Substitutions in a minibinder against a phage tail assembly protein

The target was a phage tail assembly protein from Campylobacterales, possibly just one domain of it.

Target sequence: MEKVMITLENGAEVKFNPPTAGMLRRAMDNTKGEGTRAFYLIGECTNMSLEELDKLSLGDINKLSSALEKFQSFLEQ

Starting binder sequence: VDESLFDEGSARYQRYARRFRERFGAEYLARRRELKRLLSAELSSPDRDEARASSLVRSLLSNIVDAFPGFYDVVVEQAEREARA

Structure prediction before any mutation:
């Protein structure tokens, strides 16, 4: 899968790397909540810290969610 | 588990994706579609409730993220079955 470039509301561009089995396993193993797991996975895909992610607007979080969705071709027929 | 878990060009990926869709795909997509509808309506409202908008964004994110462990479980199950065959 190809990487995705995301432009945040402040104009910063973020490279969203494809999630891997290892990233997913680490997110599942190192977190106990759906929200924390989501940010952990996004953080690995973008090289953003949880602190940086906690500062994002709802619009930026929605953009990152949409980027993850692009790597879910297993849901398409 | 194989590094090709998310390699959509792989024949194994396509078999496992089909199994996942047969088992769970419609439920994930139906809920995702409803959450997107509710979030869009809330963000468009002049009286929008910030707490509700935040809750909807988090719910949508969780729906999207949870499809990955669901698919991973199918991959592991199917890979084990094929290894025993």

All structures and binding outcomes here were estimated by computation, and none was measured.

It was through p.Arg21Met and p.Ser54Trp that the binder was first modified, and its predicted affinity held roughly steady. In the binder's first helix, Arg21 had hydrogen-bonded to the backbone of target Phe74 and Glu76; methionine kept only packing against target Leu75 and Gln77. Tryptophan, in the second helix, spread from target Leu58 onto Ser57 and Ile61, perhaps offsetting that loss. The starting design remained the parent sequence.

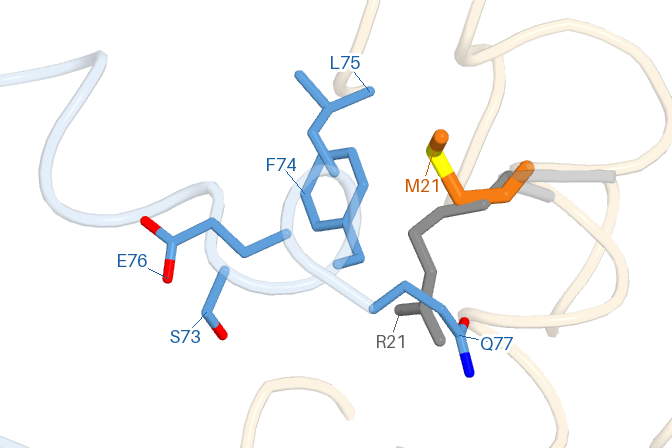
Position 21 in p.Arg21Met beside target Phe74 to Gln77, with the old side chain gray, the new one orange and target residues blue. In every panel, a dashed line is a polar contact in that particular model; a bond that most other predictions lack is treated as absent in the text.

In the event of p.Arg32Tyr with p.Phe71Tyr, affinity was expected to decrease sharply. Binder Arg32 had formed a salt bridge with target Glu69 and a hydrogen bond to Gln72, while binder Phe71 lay against target Phe74. Tyrosine lacks arginine's charge, but the mutant could not be placed reliably, leaving the cause uncertain.

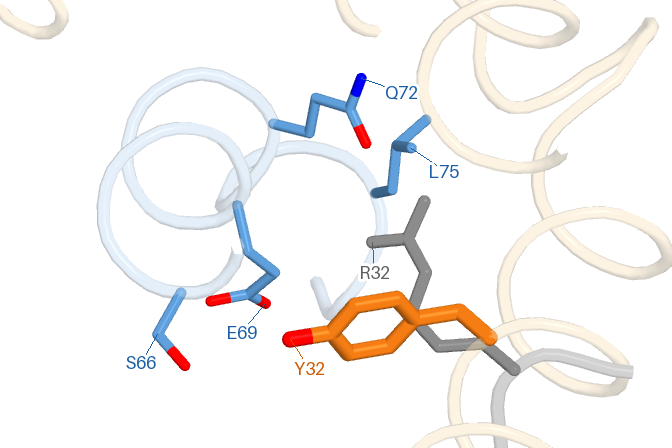
The p.Arg32Tyr substitution near target Glu69 and Gln72.

Predicted affinity for the p.Leu29Pro and p.Ser54Leu mutant went down. The new residues still met target Leu75 and Leu58, respectively, but binder Arg21 lost its hold on target Phe74 and Leu75. Proline cannot donate a backbone hydrogen bond and may have distorted the first helix.

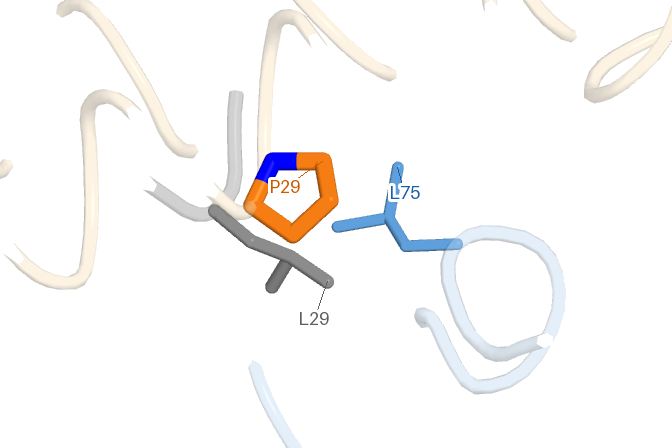
The p.Leu29Pro substitution beside target Leu75.

With p.Phe20Ala and p.Tyr72Gln, the binder's predicted affinity fell. Binder Phe20 had rested on target Phe74 and Leu75, and binder Tyr72 on target Leu24 and Met28. Removing these rings plausibly cost hydrophobic burial, although the modelled arrangement was too uncertain to show it.

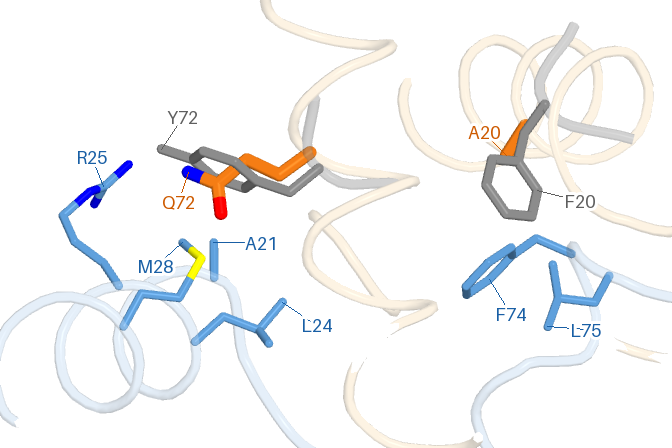
The p.Tyr72Gln and p.Phe20Ala substitutions with target Leu24, Met28, Phe74 and Leu75.

Given p.Ile64Thr and p.Ala67Leu, both in the second helix, affinity was expected to decrease. Threonine kept isoleucine's backbone hydrogen bond to target Gln72 and its contact with Leu68, but no longer packed against Ser65 or Glu69. Leucine extended beyond target Phe74 to Gln72 and Leu75. Either lost packing at 64 or crowding at 67 could have been responsible.

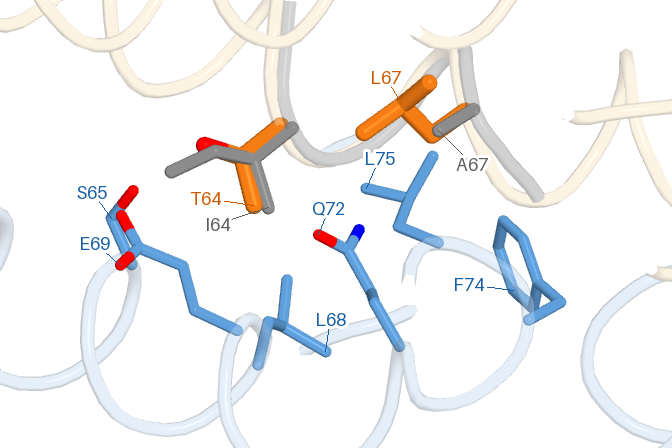
The p.Ile64Thr and p.Ala67Leu substitutions with target Ser65, Leu68, Glu69 and Phe74.

Predicted affinity for the p.Gly25Val and p.Ala53Leu mutant stayed about the same. The original residues had only grazed target Leu75 and Leu58, respectively, and their larger replacements packed against them. Extra hydrophobic contact here apparently added little, and neither substitution was kept.

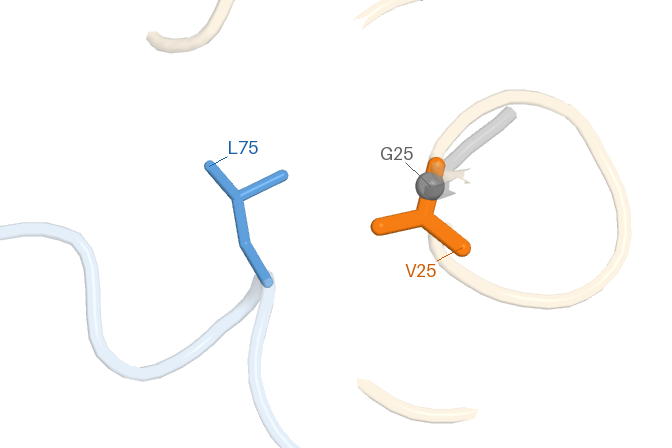
The p.Gly25Val substitution beside target Leu75.

The binder was next modified through p.Arg21His and p.Gly25His, and its predicted affinity fell. His21 retained only packing on target Gln77, while His25 hardly reached target Leu75. Histidine, shorter and stiffer than arginine, probably could not follow this stretch of the target, whereas flexible methionine had at least kept Leu75.

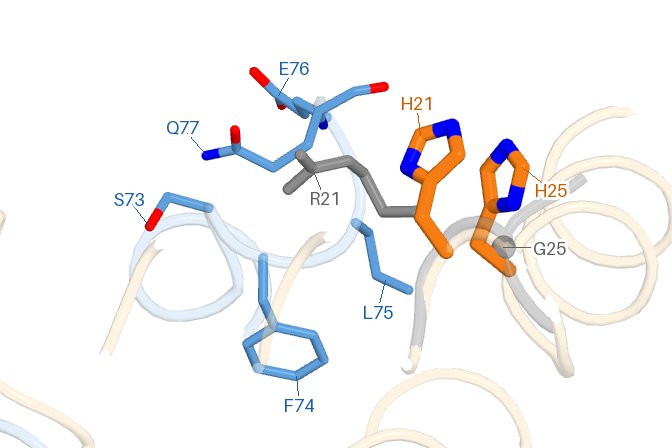
The p.Arg21His and p.Gly25His substitutions with target Phe74 to Gln77.

In the event of p.Arg32Lys with p.Val57Tyr, affinity was predicted to decrease. Lysine preserved the salt bridge to target Glu69 but lost the packing there and the hydrogen bond to Gln72, suggesting that arginine's broad tip supplied more than charge. Tyr57 stayed on target Leu58 but traded Ile61 for Asn62, which may also have mattered.

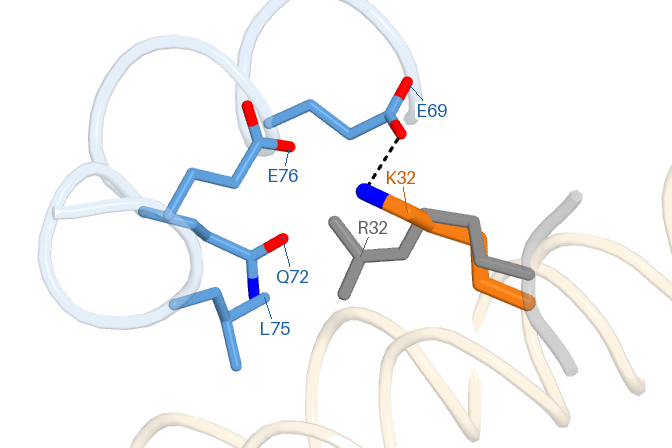
The p.Arg32Lys substitution with target Glu69 and Gln72.

Predicted affinity for the p.Ser54Ala and p.Pro69Leu mutant went up greatly. Alanine packed on target Leu58 as serine had. Binder Pro69 had touched only target Met28, whereas leucine also reached Leu24 and Arg37, and binder Tyr72 gained contact with target Ala21. Leucine probably filled this largely hydrophobic patch better, and both new residues favor helices, although their contributions were not separated. This mutant became the parent sequence.

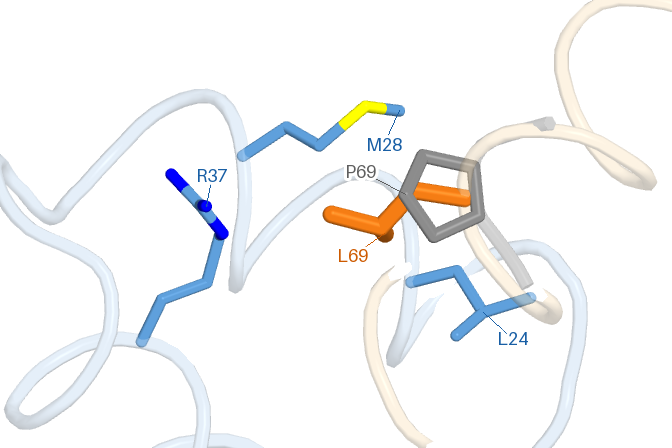
The p.Pro69Leu substitution with target Leu24, Met28 and Arg37.

With p.Leu29Asp and p.Lys36Leu added to the new parent sequence, predicted affinity fell. Leu29 had packed on target Leu75 and Lys36 had paired with target Glu69; neither replacement held a lasting contact. Binder Arg32 also lost its hydrogen bond to target Gln72. A charge facing a leucine and a hydrocarbon facing a glutamate both seemed poor matches.

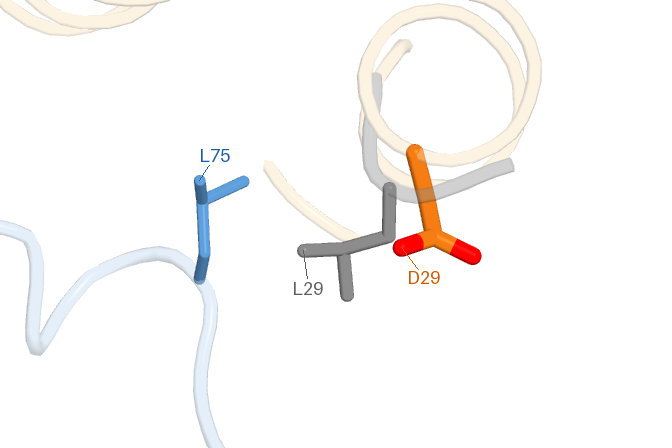
The p.Leu29Asp substitution near target Leu75.

Given p.Glu3Arg and p.Phe68Met, affinity was expected to decrease. Glu3, in the binder's N-terminal loop, had hydrogen-bonded to the backbone of target Ala21 and Gly22, while arginine found no stable partner. Methionine kept the phenylalanine's contacts with target Pro19, Leu24, Leu68, Phe71 and Gln72 but missed Phe74. Either loss could have contributed.

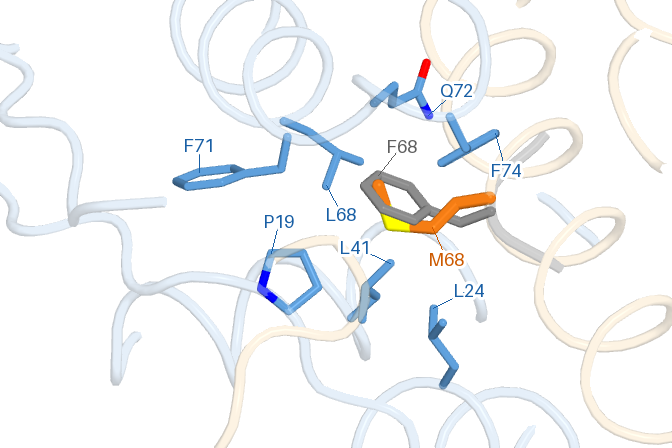
The p.Phe68Met substitution among target Pro19, Leu24, Leu68, Phe71, Gln72 and Phe74.

Predicted affinity for the p.Glu3Asp and p.Ala54Gly mutant stayed about the same. Aspartate preserved the hydrogen bonds to target Ala21 and Gly22, suggesting that either acid could accept them from the backbone at this helix's start. Glycine nearly lost touch with target Leu58, at little apparent cost. The parent sequence was unchanged.

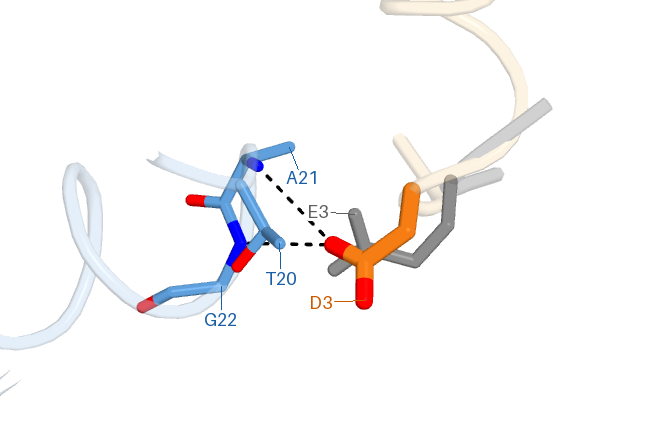
The p.Glu3Asp substitution with target Thr20, Ala21 and Gly22.

It was through p.Leu60Lys and p.Phe68Leu that the binder was then modified, and its predicted affinity fell. Leu60 had only brushed target Asn62, whereas lysine hydrogen-bonded to Asn62, Ser65 and Ser66. Leucine at binder position 68 gave up target Pro19, Leu24 and Phe71. Binder Arg32 also lost its bond to target Gln72, and binder Leu69 left target Arg37, so the new bonds may have come at their neighbors' expense.

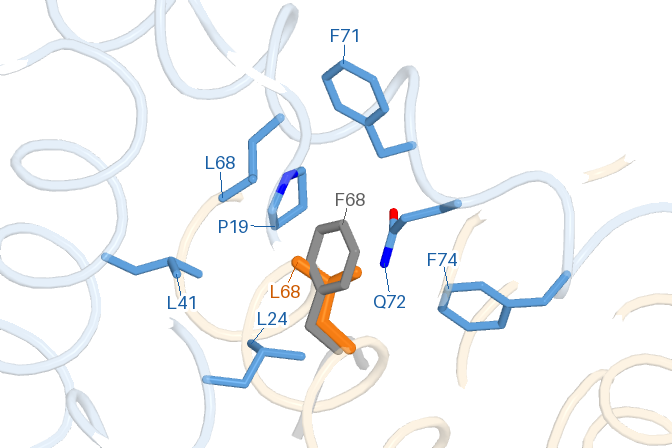
The p.Phe68Leu substitution among target Pro19, Leu24, Leu68, Phe71, Gln72 and Phe74.

In the event of p.Phe71Gln with p.Tyr72His, affinity was expected to decrease steeply. Glutamine still touched target Phe74, and histidine kept target Leu24 and Met28 but lost Ala21. Binder Glu8 and Tyr13 lost their hydrogen bonds to target Ser73, and Tyr13 its bond to the Phe74 backbone. The large original rings may have both covered hydrophobic surface and held these neighbors in place.

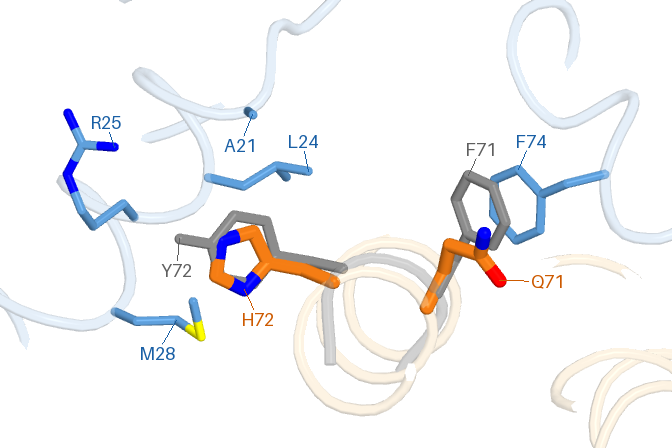
The p.Tyr72His and p.Phe71Gln substitutions with target Ala21, Leu24, Met28 and Phe74.

Predicted affinity for the p.Phe6Tyr and p.Leu61Tyr mutant went far down. Binder Leu61 had sat among target Ala38, Phe39, Ile42 and Ser65; tyrosine exchanged the last two for Ile61, perhaps being too long and polar for the pocket. In the loop, Tyr6 shifted from target Ala21 and Leu24 to Met1, Pro19 and Thr20, another possible cause.

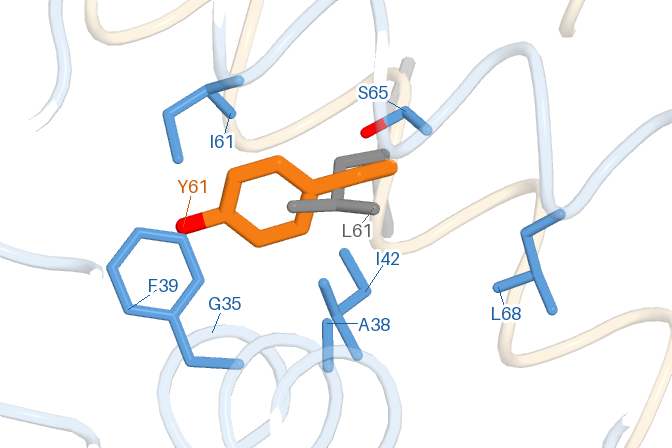
The p.Leu61Tyr substitution with target Ala38, Phe39, Ile42, Ile61 and Ser65.

With p.Val1Met and p.Ala67Leu, the binder's predicted affinity fell. Like valine, the terminal methionine scarcely met the target near Ala21. Leu67 packed on target Leu75 instead of Phe74. Since both mutants carrying this leucine had fared worse, the position probably suited a small residue.

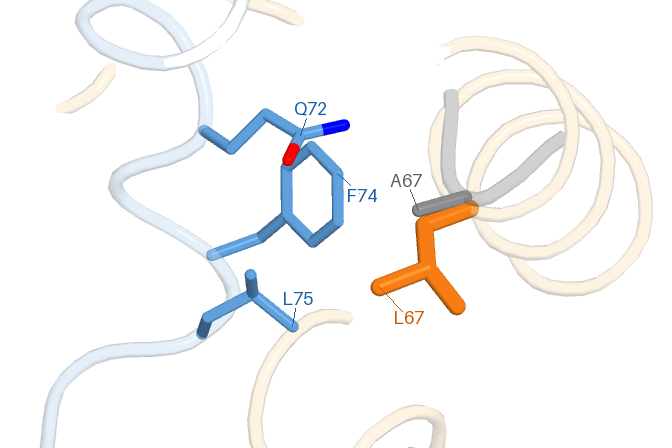
The p.Ala67Leu substitution with target Gln72, Phe74 and Leu75.

Given p.Val1Trp and p.Val65Met, affinity was expected to stay roughly put. Tryptophan settled on target Ala21, and methionine added target Arg37 to valine's contacts with Ala38 and Leu41. However, binder Leu61 lost target Ile42 and binder Arg21 stopped packing on target Phe74. Gains and losses may have cancelled, and the parent sequence was retained.

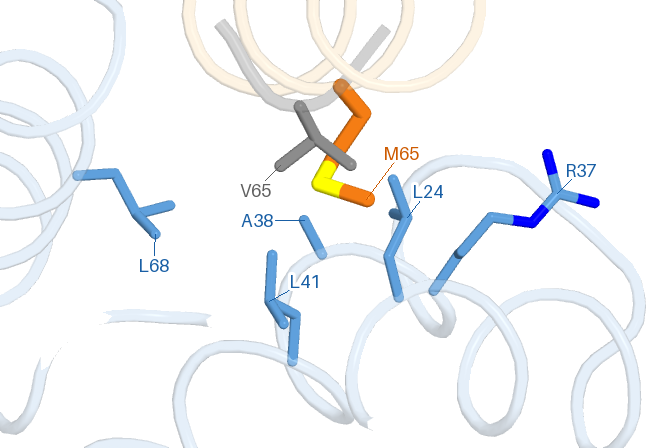
The p.Val65Met substitution with target Arg37, Ala38 and Leu41.

Predicted affinity for the p.Ser40Ala and p.Phe68Ser mutant went up. Binder position 40 had no lasting target contact before or after, though alanine may have steadied the first helix. Ser68 replaced the phenylalanine's extensive packing with a hydrogen bond to target Gln72. Binder Val57, Arg58 and Val65 gained target Asn62, Phe39 and Leu68, respectively, while binder Tyr13 left target Phe74. A small polar residue may have let the second helix settle differently than methionine or leucine had, but the contacts did not fully explain the gain. Both substitutions entered the parent sequence.

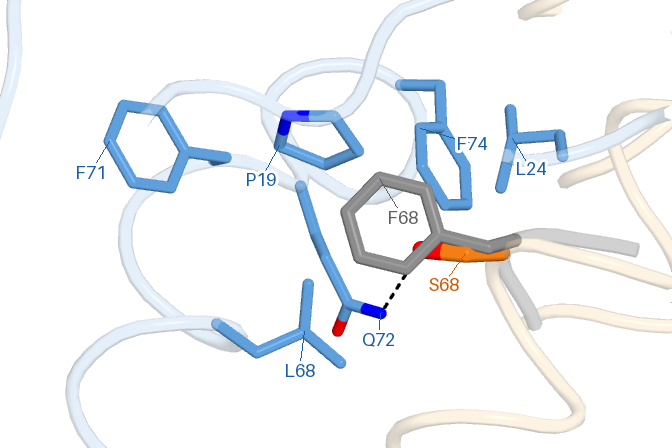
The p.Phe68Ser substitution with target Leu68, Phe71, Gln72 and Phe74.

The binder was modified through p.Glu8His and p.Arg21Thr, and its predicted affinity fell sharply. In the loop, histidine swapped glutamate's hydrogen bond to target Ser73 for packing on target Met1. Threonine kept a bond to the backbone of target Phe74 but lost the one to Glu76 and all packing from Phe74 to Gln77. As with histidine at 21, insufficient reach was a plausible cause.

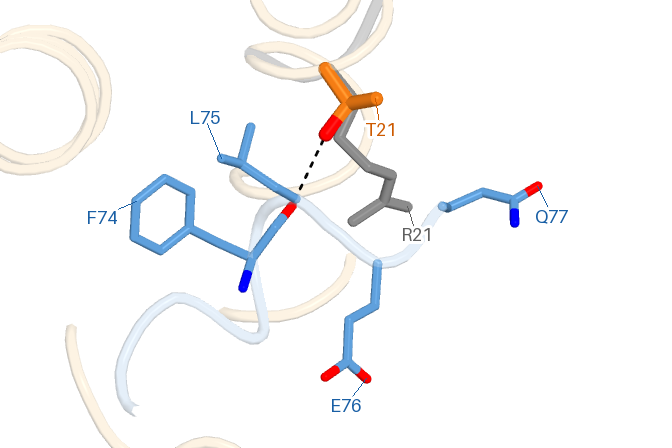
The p.Arg21Thr substitution with target Phe74, Leu75, Glu76 and Gln77.

The best design overall carried p.Ser40Ala, p.Ser54Ala, p.Phe68Ser and p.Pro69Leu. Its interface was modelled with confidence, and its predicted affinity was far above that of the starting design.

Final binder sequence: VDESLFDEGSARYQRYARRFRERFGAEYLARRRELKRLLAAELSSPDRDEARAASLVRSLLSNIVDASLGFYDVVVEQAEREARA

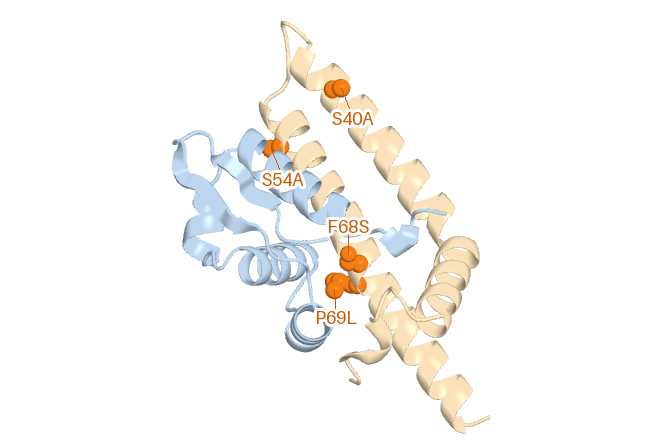
The final complex, with the target pale blue, the binder pale orange and side chains that differ from the start as orange spheres.

Although substitutions were only tested in pairs, the predictions favored fitted hydrophobic side chains on the binder's second helix: leucine at 61 against target Ala38, Phe39 and Ile42, isoleucine at 64 against target Leu68, and leucine at 69 with tyrosine at 72 over target Leu24 and Met28. Target Phe74 was best accompanied by phenylalanines at binder positions 20 and 71 and a small alanine at 67.

Among polar contacts, the predictions favored binder Arg32 and Lys36 opposite target Glu69, a long residue such as arginine at 21 along target Phe74 to Gln77, an acid at 3 near target Ala21 and Gly22, and glutamate at 8 beside target Ser73. Serine at 68, bonded to target Gln72, was favored in company with Ala40. They argued against proline at 29, tyrosine at 61, leucine at 67, shorter residues at 21 and polar replacements for the rings at 71 and 72. Added bulk at positions 1, 25, 53 and 54 brought no predicted benefit.